# Designing a minibinder against dolichol monophosphate mannose synthase

The binder covers a largely helical surface of dolichol monophosphate mannose synthase from Enterobacterales, where aromatic and aliphatic side chains lie among charged residues and loops. It is a 91-residue minibinder that faces the target with its second and third helices.

Target sequence, possibly one domain of the protein: MTSSNLCYTRSDISYCIWLYLCGKQVSCGTSEIGSEFGLSVYQARYYLLQLCRENKVRRLLSGRGRPALWLGVKSPSTLDCIMSVVK

Starting binder: SKELEKEDARLEKEASAIEKEIIRKIKEKEDIDEIMKDFKKFENLEARILILIAKISGGNKEIFSEAENAFYKIIYKLAKMILKAAMEQQQ

Backbone model:
């Protein structure tokens, strides 16, 4: 009953996926994320869709016959803060 | 500008020291909660370094973009190591 929030205070898979994508300059396919984190395609898609709901990842090129591509969305508050400092 | 560069060097040295301590604690299988406290300090130091790079570069967008990508890469490196360690410590 006491250690209820360890998932939120530890490095979790979704946070690591977001960092990975933000560190790249290009989009990634779902299978690349799966390979990088030892996840099935279904597990990787689960995390990527959750990150999309949080506006941390954007899905690209999801039309018929095309593999889904995912791009990391860097933190807007960090960027806004930094831009205001260099004005 | 030399004062900003001196502060950048100081913060980078401090961040490197914390990074090494995190890696040591991972290898010695110390409590994940304690490692996470150091990781939060590391994140803060790296964010402050990114702010200094923005100031030193005078808002040059290319230099800042490269620094921002490097920031996410170095945070990712440690975050993934901690994640792996946490998964290995589960019973």

Every structure here, and every gain, loss or tie, is a computed estimate rather than a measurement. All mutations are in the binder, and each mutant is built on and compared with the current lead, initially the starting design.

## Helix 2 and the middle of helix 3

With Met36 to Gln, Leu50 to Trp and Tyr72 to Ser, predicted binding is much weaker. No reliable pose emerges, so only the old contacts offer clues. Met36 lies against target Arg10 and Leu50 against target Ile82, while Tyr72 touches target Trp18, Leu19, Cys22 and Lys74 and hydrogen bonds to the backbone of Ser75. Serine cannot fill that space, though the bulky tryptophan may also contribute.

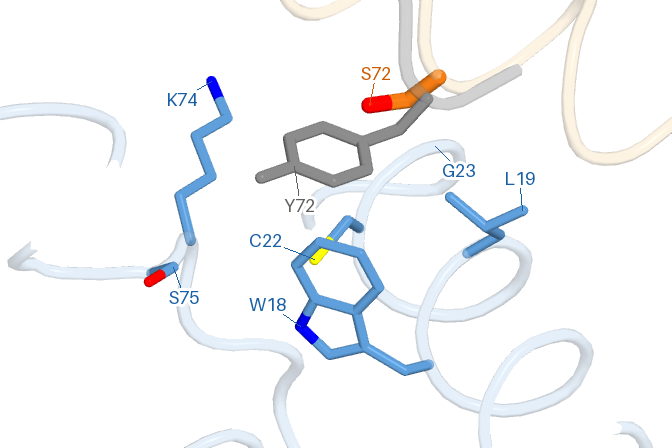
Tyr72 to Ser near target Trp18, Leu19, Cys22 and Lys74, with the old side chain gray, the new one orange and target residues blue. In every panel, a dashed line is a polar contact in that particular model; the text follows the consensus of the predictions, so the two can differ.

Asp33 to Pro, Phe42 to Ile and Ile75 to Met together give weaker predicted binding. Position 33 loses a faint touch on target Leu6, position 42 has no lasting contact either way, and Met75 meets target Leu19 as isoleucine does. These contacts do not explain the drop.

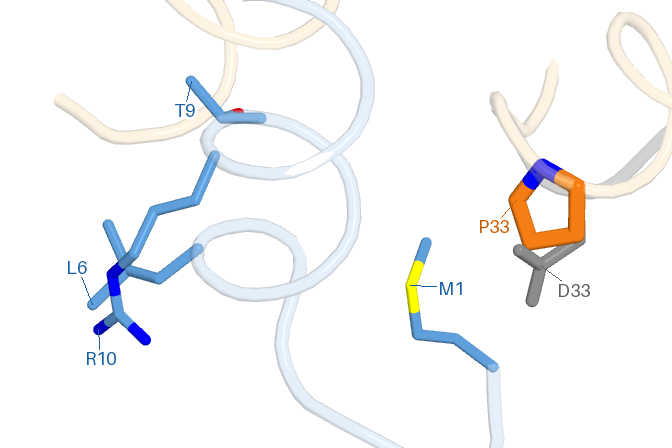
Asp33 to Pro near target Leu6, Thr9 and Arg10.

Predicted binding is about the same after Ile32 to Leu, Met36 to Phe and Lys61 to Ser. The pose shifts, and position 36 trades target Arg10 for Tyr8, perhaps an even exchange. Positions 32 and 61 hold no steady contact before or after.

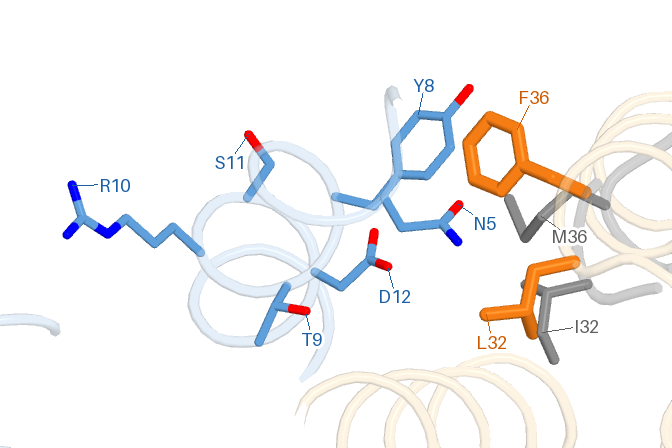
Met36 to Phe and Ile32 to Leu near target Tyr8, Arg10 and Asp12.

Met36 to Asn, Asn69 to Gln and Lys73 to Ala leave predicted binding essentially unchanged. In a shifted pose, Asn36 leaves target Arg10 and hydrogen bonds to Tyr8. The longer Gln69 keeps the contact with target Gln25 and reaches the backbone of Gly23 with a hydrogen bond, while Ala73 only grazes the glycine that lysine rests on. Gains and losses may cancel.

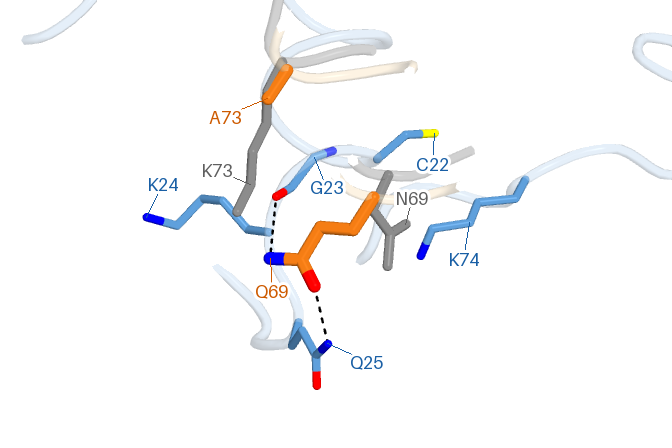
Asn69 to Gln and Lys73 to Ala near target Gly23 and Gln25.

Combining Glu43 to Arg, Ala54 to Pro and Tyr76 to Gln makes predicted binding far weaker. The complex cannot be placed with confidence. In the current lead, Glu43 hydrogen bonds to target Tyr15, and Tyr76 covers target Cys16, Leu19, Tyr20 and Phe37 while bonding to Glu36. Losing that ring could be costly, and proline at the barely engaged position 54 could distort helix 2.

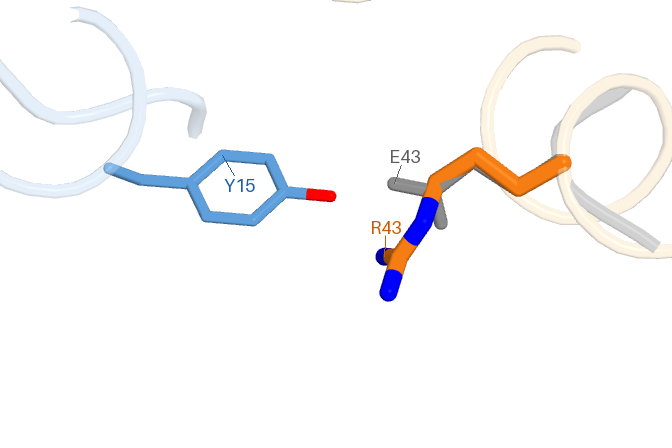
Glu43 to Arg near target Tyr15, with the mutant laid onto the earlier design's pose.

## Around target Tyr15, Leu19 and Gly23

Ile32 to Lys, Phe39 to Tyr and Tyr72 to Phe weaken predicted binding. Position 32 stays unengaged, and position 39 swaps packing on target Tyr15 for a hydrogen bond to it. Phe72 keeps the ring's packing but lacks the hydroxyl that bonds to the target Ser75 backbone, a plausible part of the cost.

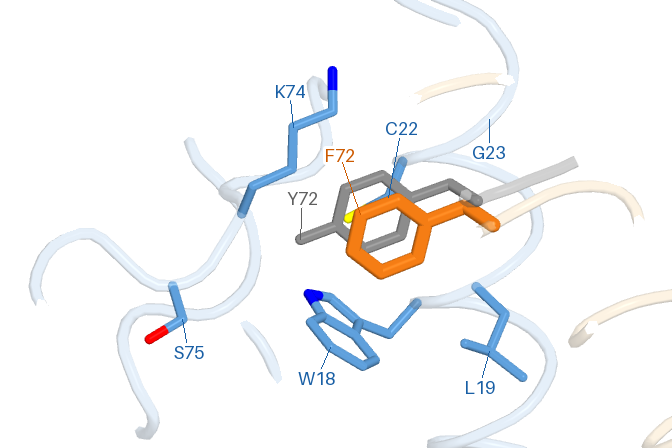
Tyr72 to Phe near target Trp18, Leu19, Lys74 and Ser75.

For Ile32 to Thr, Phe39 to Lys and Tyr72 to Lys, predicted binding is far weaker. No dependable pose is found. The rings that sit against target Tyr15 and against Trp18 and Leu19 both become flexible, charged chains, which probably suit these nonpolar surfaces poorly.

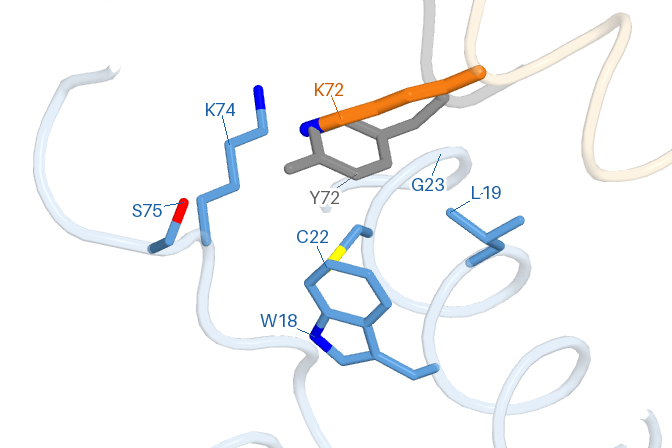
Tyr72 to Lys near target Trp18, Leu19 and Cys22.

Much weaker predicted binding follows Ile51 to Leu, Asn69 to Leu and Leu83 to Phe. The pose is uncertain. In the current lead, Ile51 meets target Ile82, Asn69 meets Gln25, and Leu83 fits against Ser11, Asp12, Ile13 and Cys16. Phenylalanine may be too large there, and leucine at 69 offers no side-chain hydrogen bonds to a polar loop.

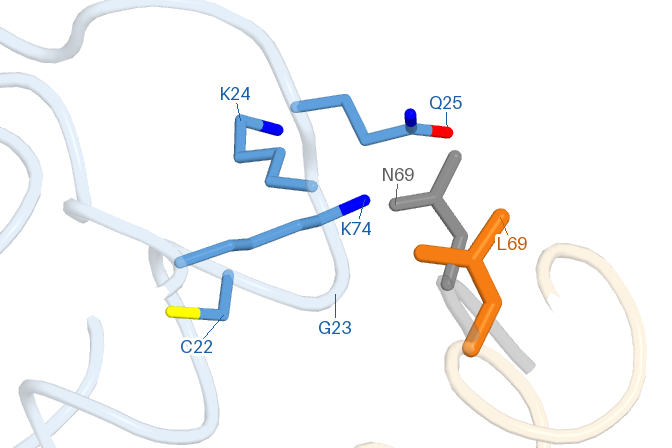
Asn69 to Leu near target Gly23, Lys24 and Gln25.

The mutant carrying Met36 to Asn, Tyr72 to Lys and Ala79 to Asn has far weaker predicted binding. It too lacks a credible pose. Asn36 has already appeared in a neutral mutant, so suspicion falls on the lost ring at 72 and on position 79, where a polar group replaces an alanine that skims target Ser11, Cys16 and Leu19.

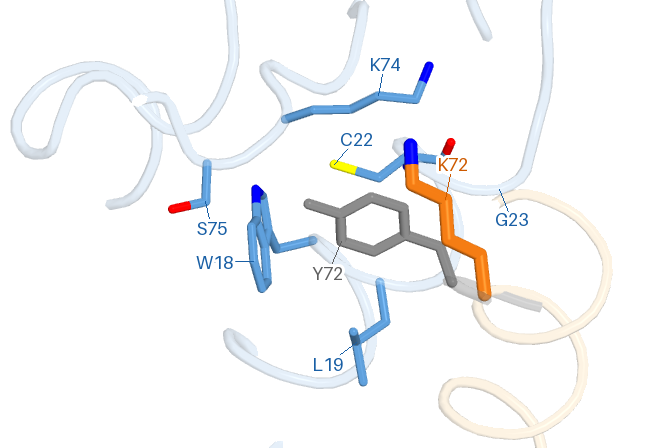
Tyr72 to Lys near target Trp18, Leu19 and Cys22, with the mutant laid onto the earlier design's pose.

Met36 to Lys, Asn69 to Gln and Lys80 to Arg make predicted binding stronger, and this mutant becomes the current lead. Lys36 leaves target Arg10 to pack against and hydrogen bond with Tyr8, and forms a salt bridge with Asp12. Gln69 again bonds to the target Gly23 backbone. Arg80 keeps target Phe37 and the bond to the Glu36 backbone and adds Cys16, but loses the salt bridge to Glu36. Elsewhere, binder Gln90 gains a hydrogen bond to target Thr9. The new charge pair at Asp12 is a likely contributor, though no mutant isolates it.

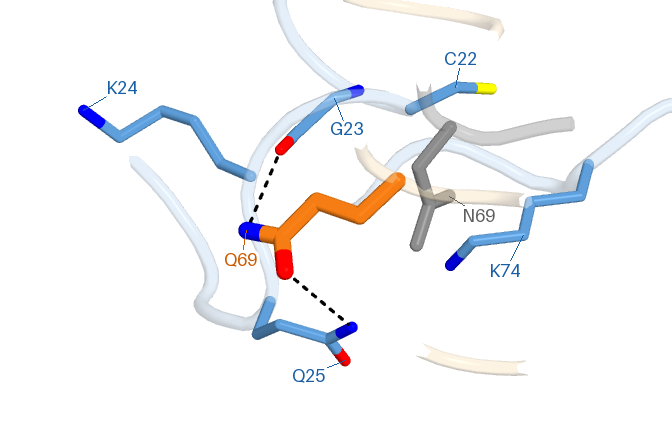
Asn69 to Gln near target Gly23 and Gln25.

With Asp33 to Asn, Ala47 to Met and Ala79 to Val, predicted binding is weaker. Position 33 loses a slight touch on target Tyr8, Met47 reaches target Thr78, and Val79 presses on Tyr15 and Leu19. However, binder Lys36 loses its salt bridge, and binder Leu83 leaves target Ile13 and Cys16. The added bulk may hold the helices away from the surface.

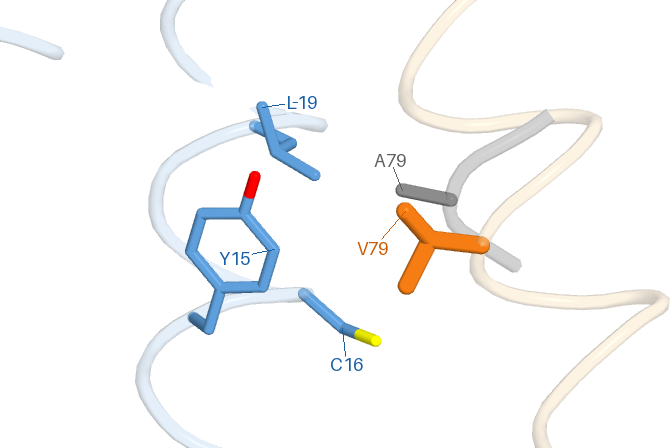
Ala79 to Val near target Tyr15, Cys16 and Leu19.

## The flanks, near target Lys74, Ile82 and the N-terminal loop

Predicted binding is much weaker for Ile51 to Val, Glu68 to Val and Arg80 to Glu. No trustworthy pose results. The mutations shorten side chains that touch target Ile82 and Lys74, and place a negative charge beside target Glu36, where repulsion is likely.

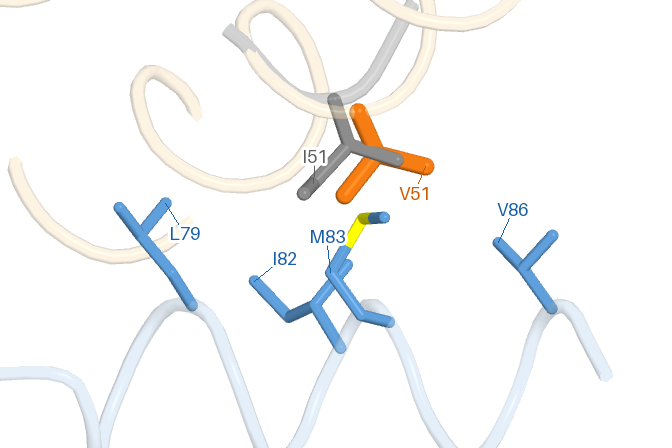
Ile51 to Val near target Ile82 and Val86, with the mutant laid onto the earlier design's pose.

Glu68 to Ser, Tyr72 to Asp and Ile75 to Val also yield far weaker predicted binding. The binder's placement is unresolved. All three side chains shrink, probably withdrawing from target Lys74 and Leu19, and aspartate brings a charge to the largely nonpolar patch that tyrosine covers.

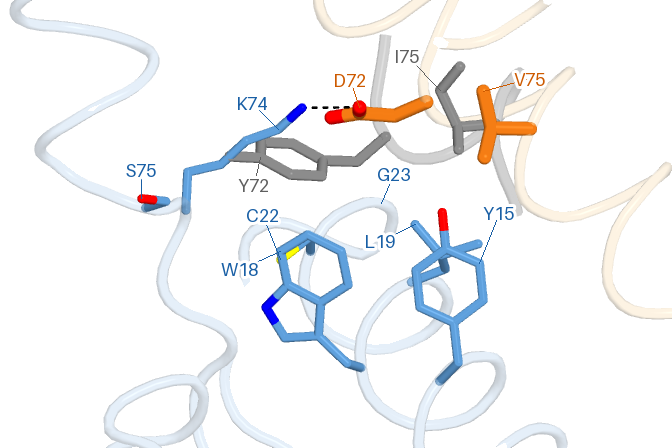
Tyr72 to Asp and Ile75 to Val near target Trp18, Leu19 and Lys74.

After Glu43 to His, Lys55 to Glu and Gln90 to Arg, predicted binding is weaker. His43 keeps the hydrogen bond to target Tyr15, and Glu55 gains a contact with target Val85. Arg90 retains target Thr9 while adding packing and a backbone bond at Asn5. The contacts give no clear reason for the decline.

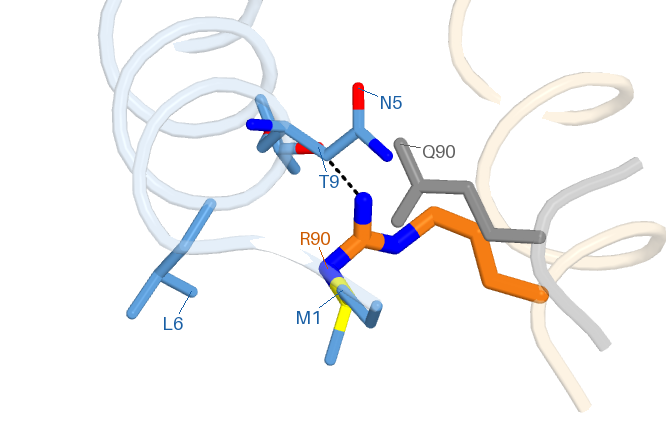
Gln90 to Arg near target Asn5 and Thr9.

## Around target Asp12 and Cys16, and the neighbouring loops

Lys36 to Phe, Lys73 to Tyr and Ala79 to Gln leave predicted binding far weaker. The model settles on no firm pose. Phenylalanine cannot pair with target Asp12, tyrosine adds bulk by target Gly23, and glutamine may crowd target Cys16 and Leu19, which alanine just reaches.

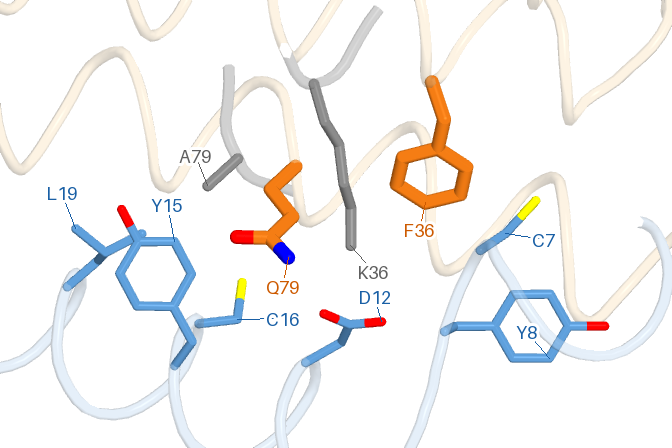
Ala79 to Gln and Lys36 to Phe near target Tyr8, Asp12, Cys16 and Leu19.

Phe39 to Tyr, Ala79 to Lys and Arg80 to Tyr produce much weaker predicted binding. Tyr39 loses target Tyr15, and Tyr80 keeps target Cys16 and Phe37 but not the bond to the Glu36 backbone. Lys79 lies against target Tyr15 and Cys16 and pairs with Asp12, which binder Lys36 gives up. Binder Glu68 also loses target Lys74, and Tyr72 its backbone bond, suggesting disruption along helix 3.

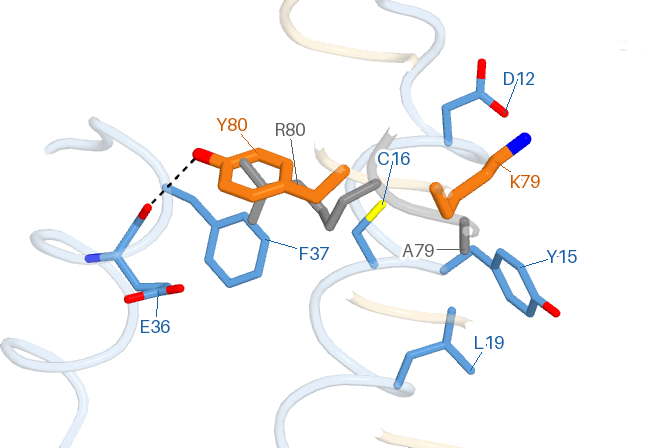
Arg80 to Tyr and Ala79 to Lys near target Asp12, Cys16, Glu36 and Phe37.

With Glu43 to Ser, Gln69 to Lys and Gln90 to Lys, predicted binding is far weaker. The three positions lose their hydrogen bonds to target Tyr15, Gly23 and Thr9, respectively. Lys69 merely rests on target Gln25, and Lys90 on Asn5. Binder Tyr72 loses its backbone bond too, and a new salt bridge from binder Glu68 to target Lys74 apparently cannot compensate.

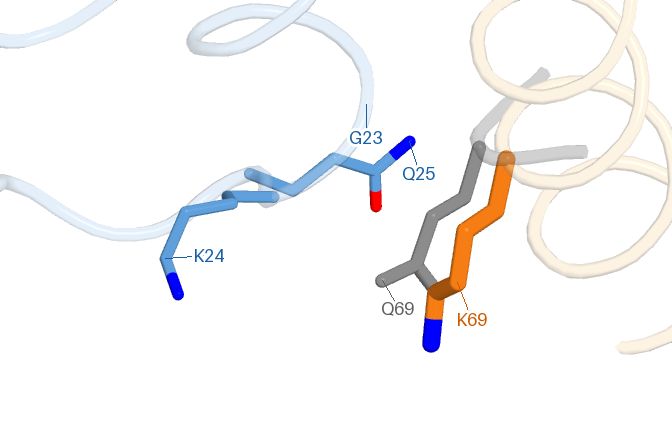
Gln69 to Lys near target Gly23, Lys24 and Gln25.

Predicted binding becomes much weaker with Ala47 to Val, Leu83 to Ile and Met87 to Lys. Val47 stays unengaged, Ile83 exchanges target Ile13 for Tyr8, and position 87 moves from grazing target Thr9 to resting on Tyr8. Binder Ile32 and Lys36 pick up target Cys7, but Gln69 and Gln90 lose their hydrogen bonds. Isoleucine's different branching may reseat helix 3, though the contacts only partly explain so large a loss.

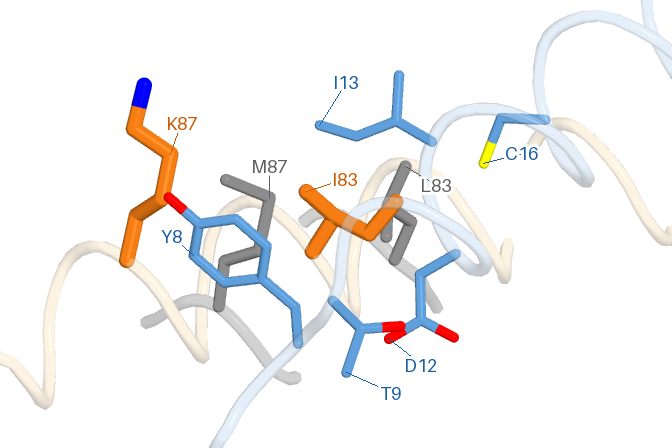
Leu83 to Ile and Met87 to Lys near target Tyr8, Asp12, Ile13 and Cys16.

Asp33 to Pro, Ala47 to Lys and Arg80 to Lys give stronger predicted binding, and all three are carried forward. Neither Pro33 nor Lys47 holds a steady contact. Lys80 gives up target Cys16 but restores the salt bridge to target Glu36, keeping the backbone bond and Phe37. Binder Ile32 and Lys36 engage target Cys7, and Leu83 gains Tyr8, while Gln90 loses Thr9. The salt bridge and closer fit to the N-terminal loop may both help, but no single mutation can be credited.

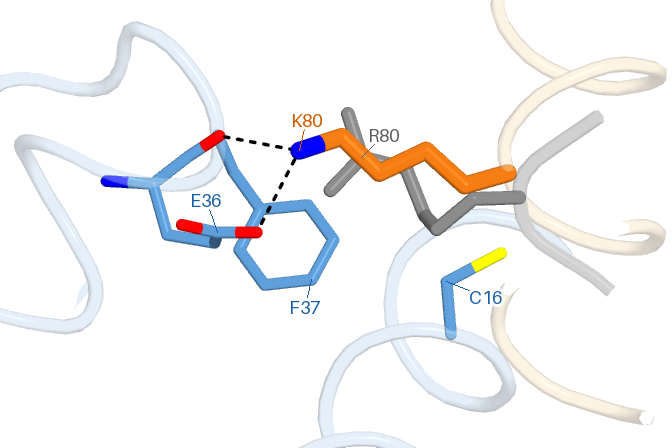
Arg80 to Lys near target Cys16, Glu36 and Phe37.

## What the target wants

This last mutant is the best design overall, with a confidently modelled interface and far stronger predicted binding than the start. Its net mutations are Asp33 to Pro, Met36 to Lys, Ala47 to Lys and Asn69 to Gln.

Final binder: SKELEKEDARLEKEASAIEKEIIRKIKEKEDIPEIKKDFKKFENLEKRILILIAKISGGNKEIFSEAEQAFYKIIYKLAKMILKAAMEQQQ

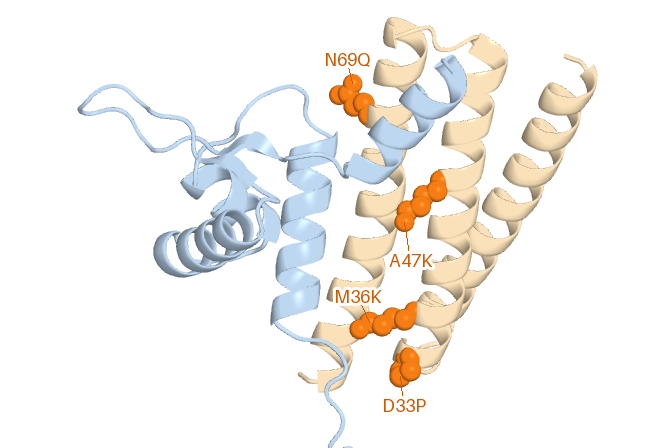
The final complex, with the target pale blue, the binder pale orange and side chains that differ from the start shown as orange spheres.

Because mutations always come in threes, preferences at single positions are inferences. The predictions favor a nonpolar centre built on binder Tyr72 and Tyr76, whose rings flank target Leu19 and whose hydroxyls can bond to the target Ser75 backbone and Glu36. Binder Phe39, Ile75 and Leu83 extend this packing to target Tyr15, Leu19 and Ile13, while binder Leu50, Ile51 and Phe64 cover target Thr78, Cys81 and Ile82.

At the edges, they favor matched polar groups: lysines at binder positions 36 and 80 for target Asp12 and Glu36, Glu43 for target Tyr15, Glu68 by target Lys74, and glutamines at 69 and 90 for the backbones of target Gly23 and Cys7.

They argue against replacing either central tyrosine, enlarging Ala79, reshaping Ile51 or Leu83, or putting an acid at binder position 80. Extra contacts seem to offer little when they displace existing ones.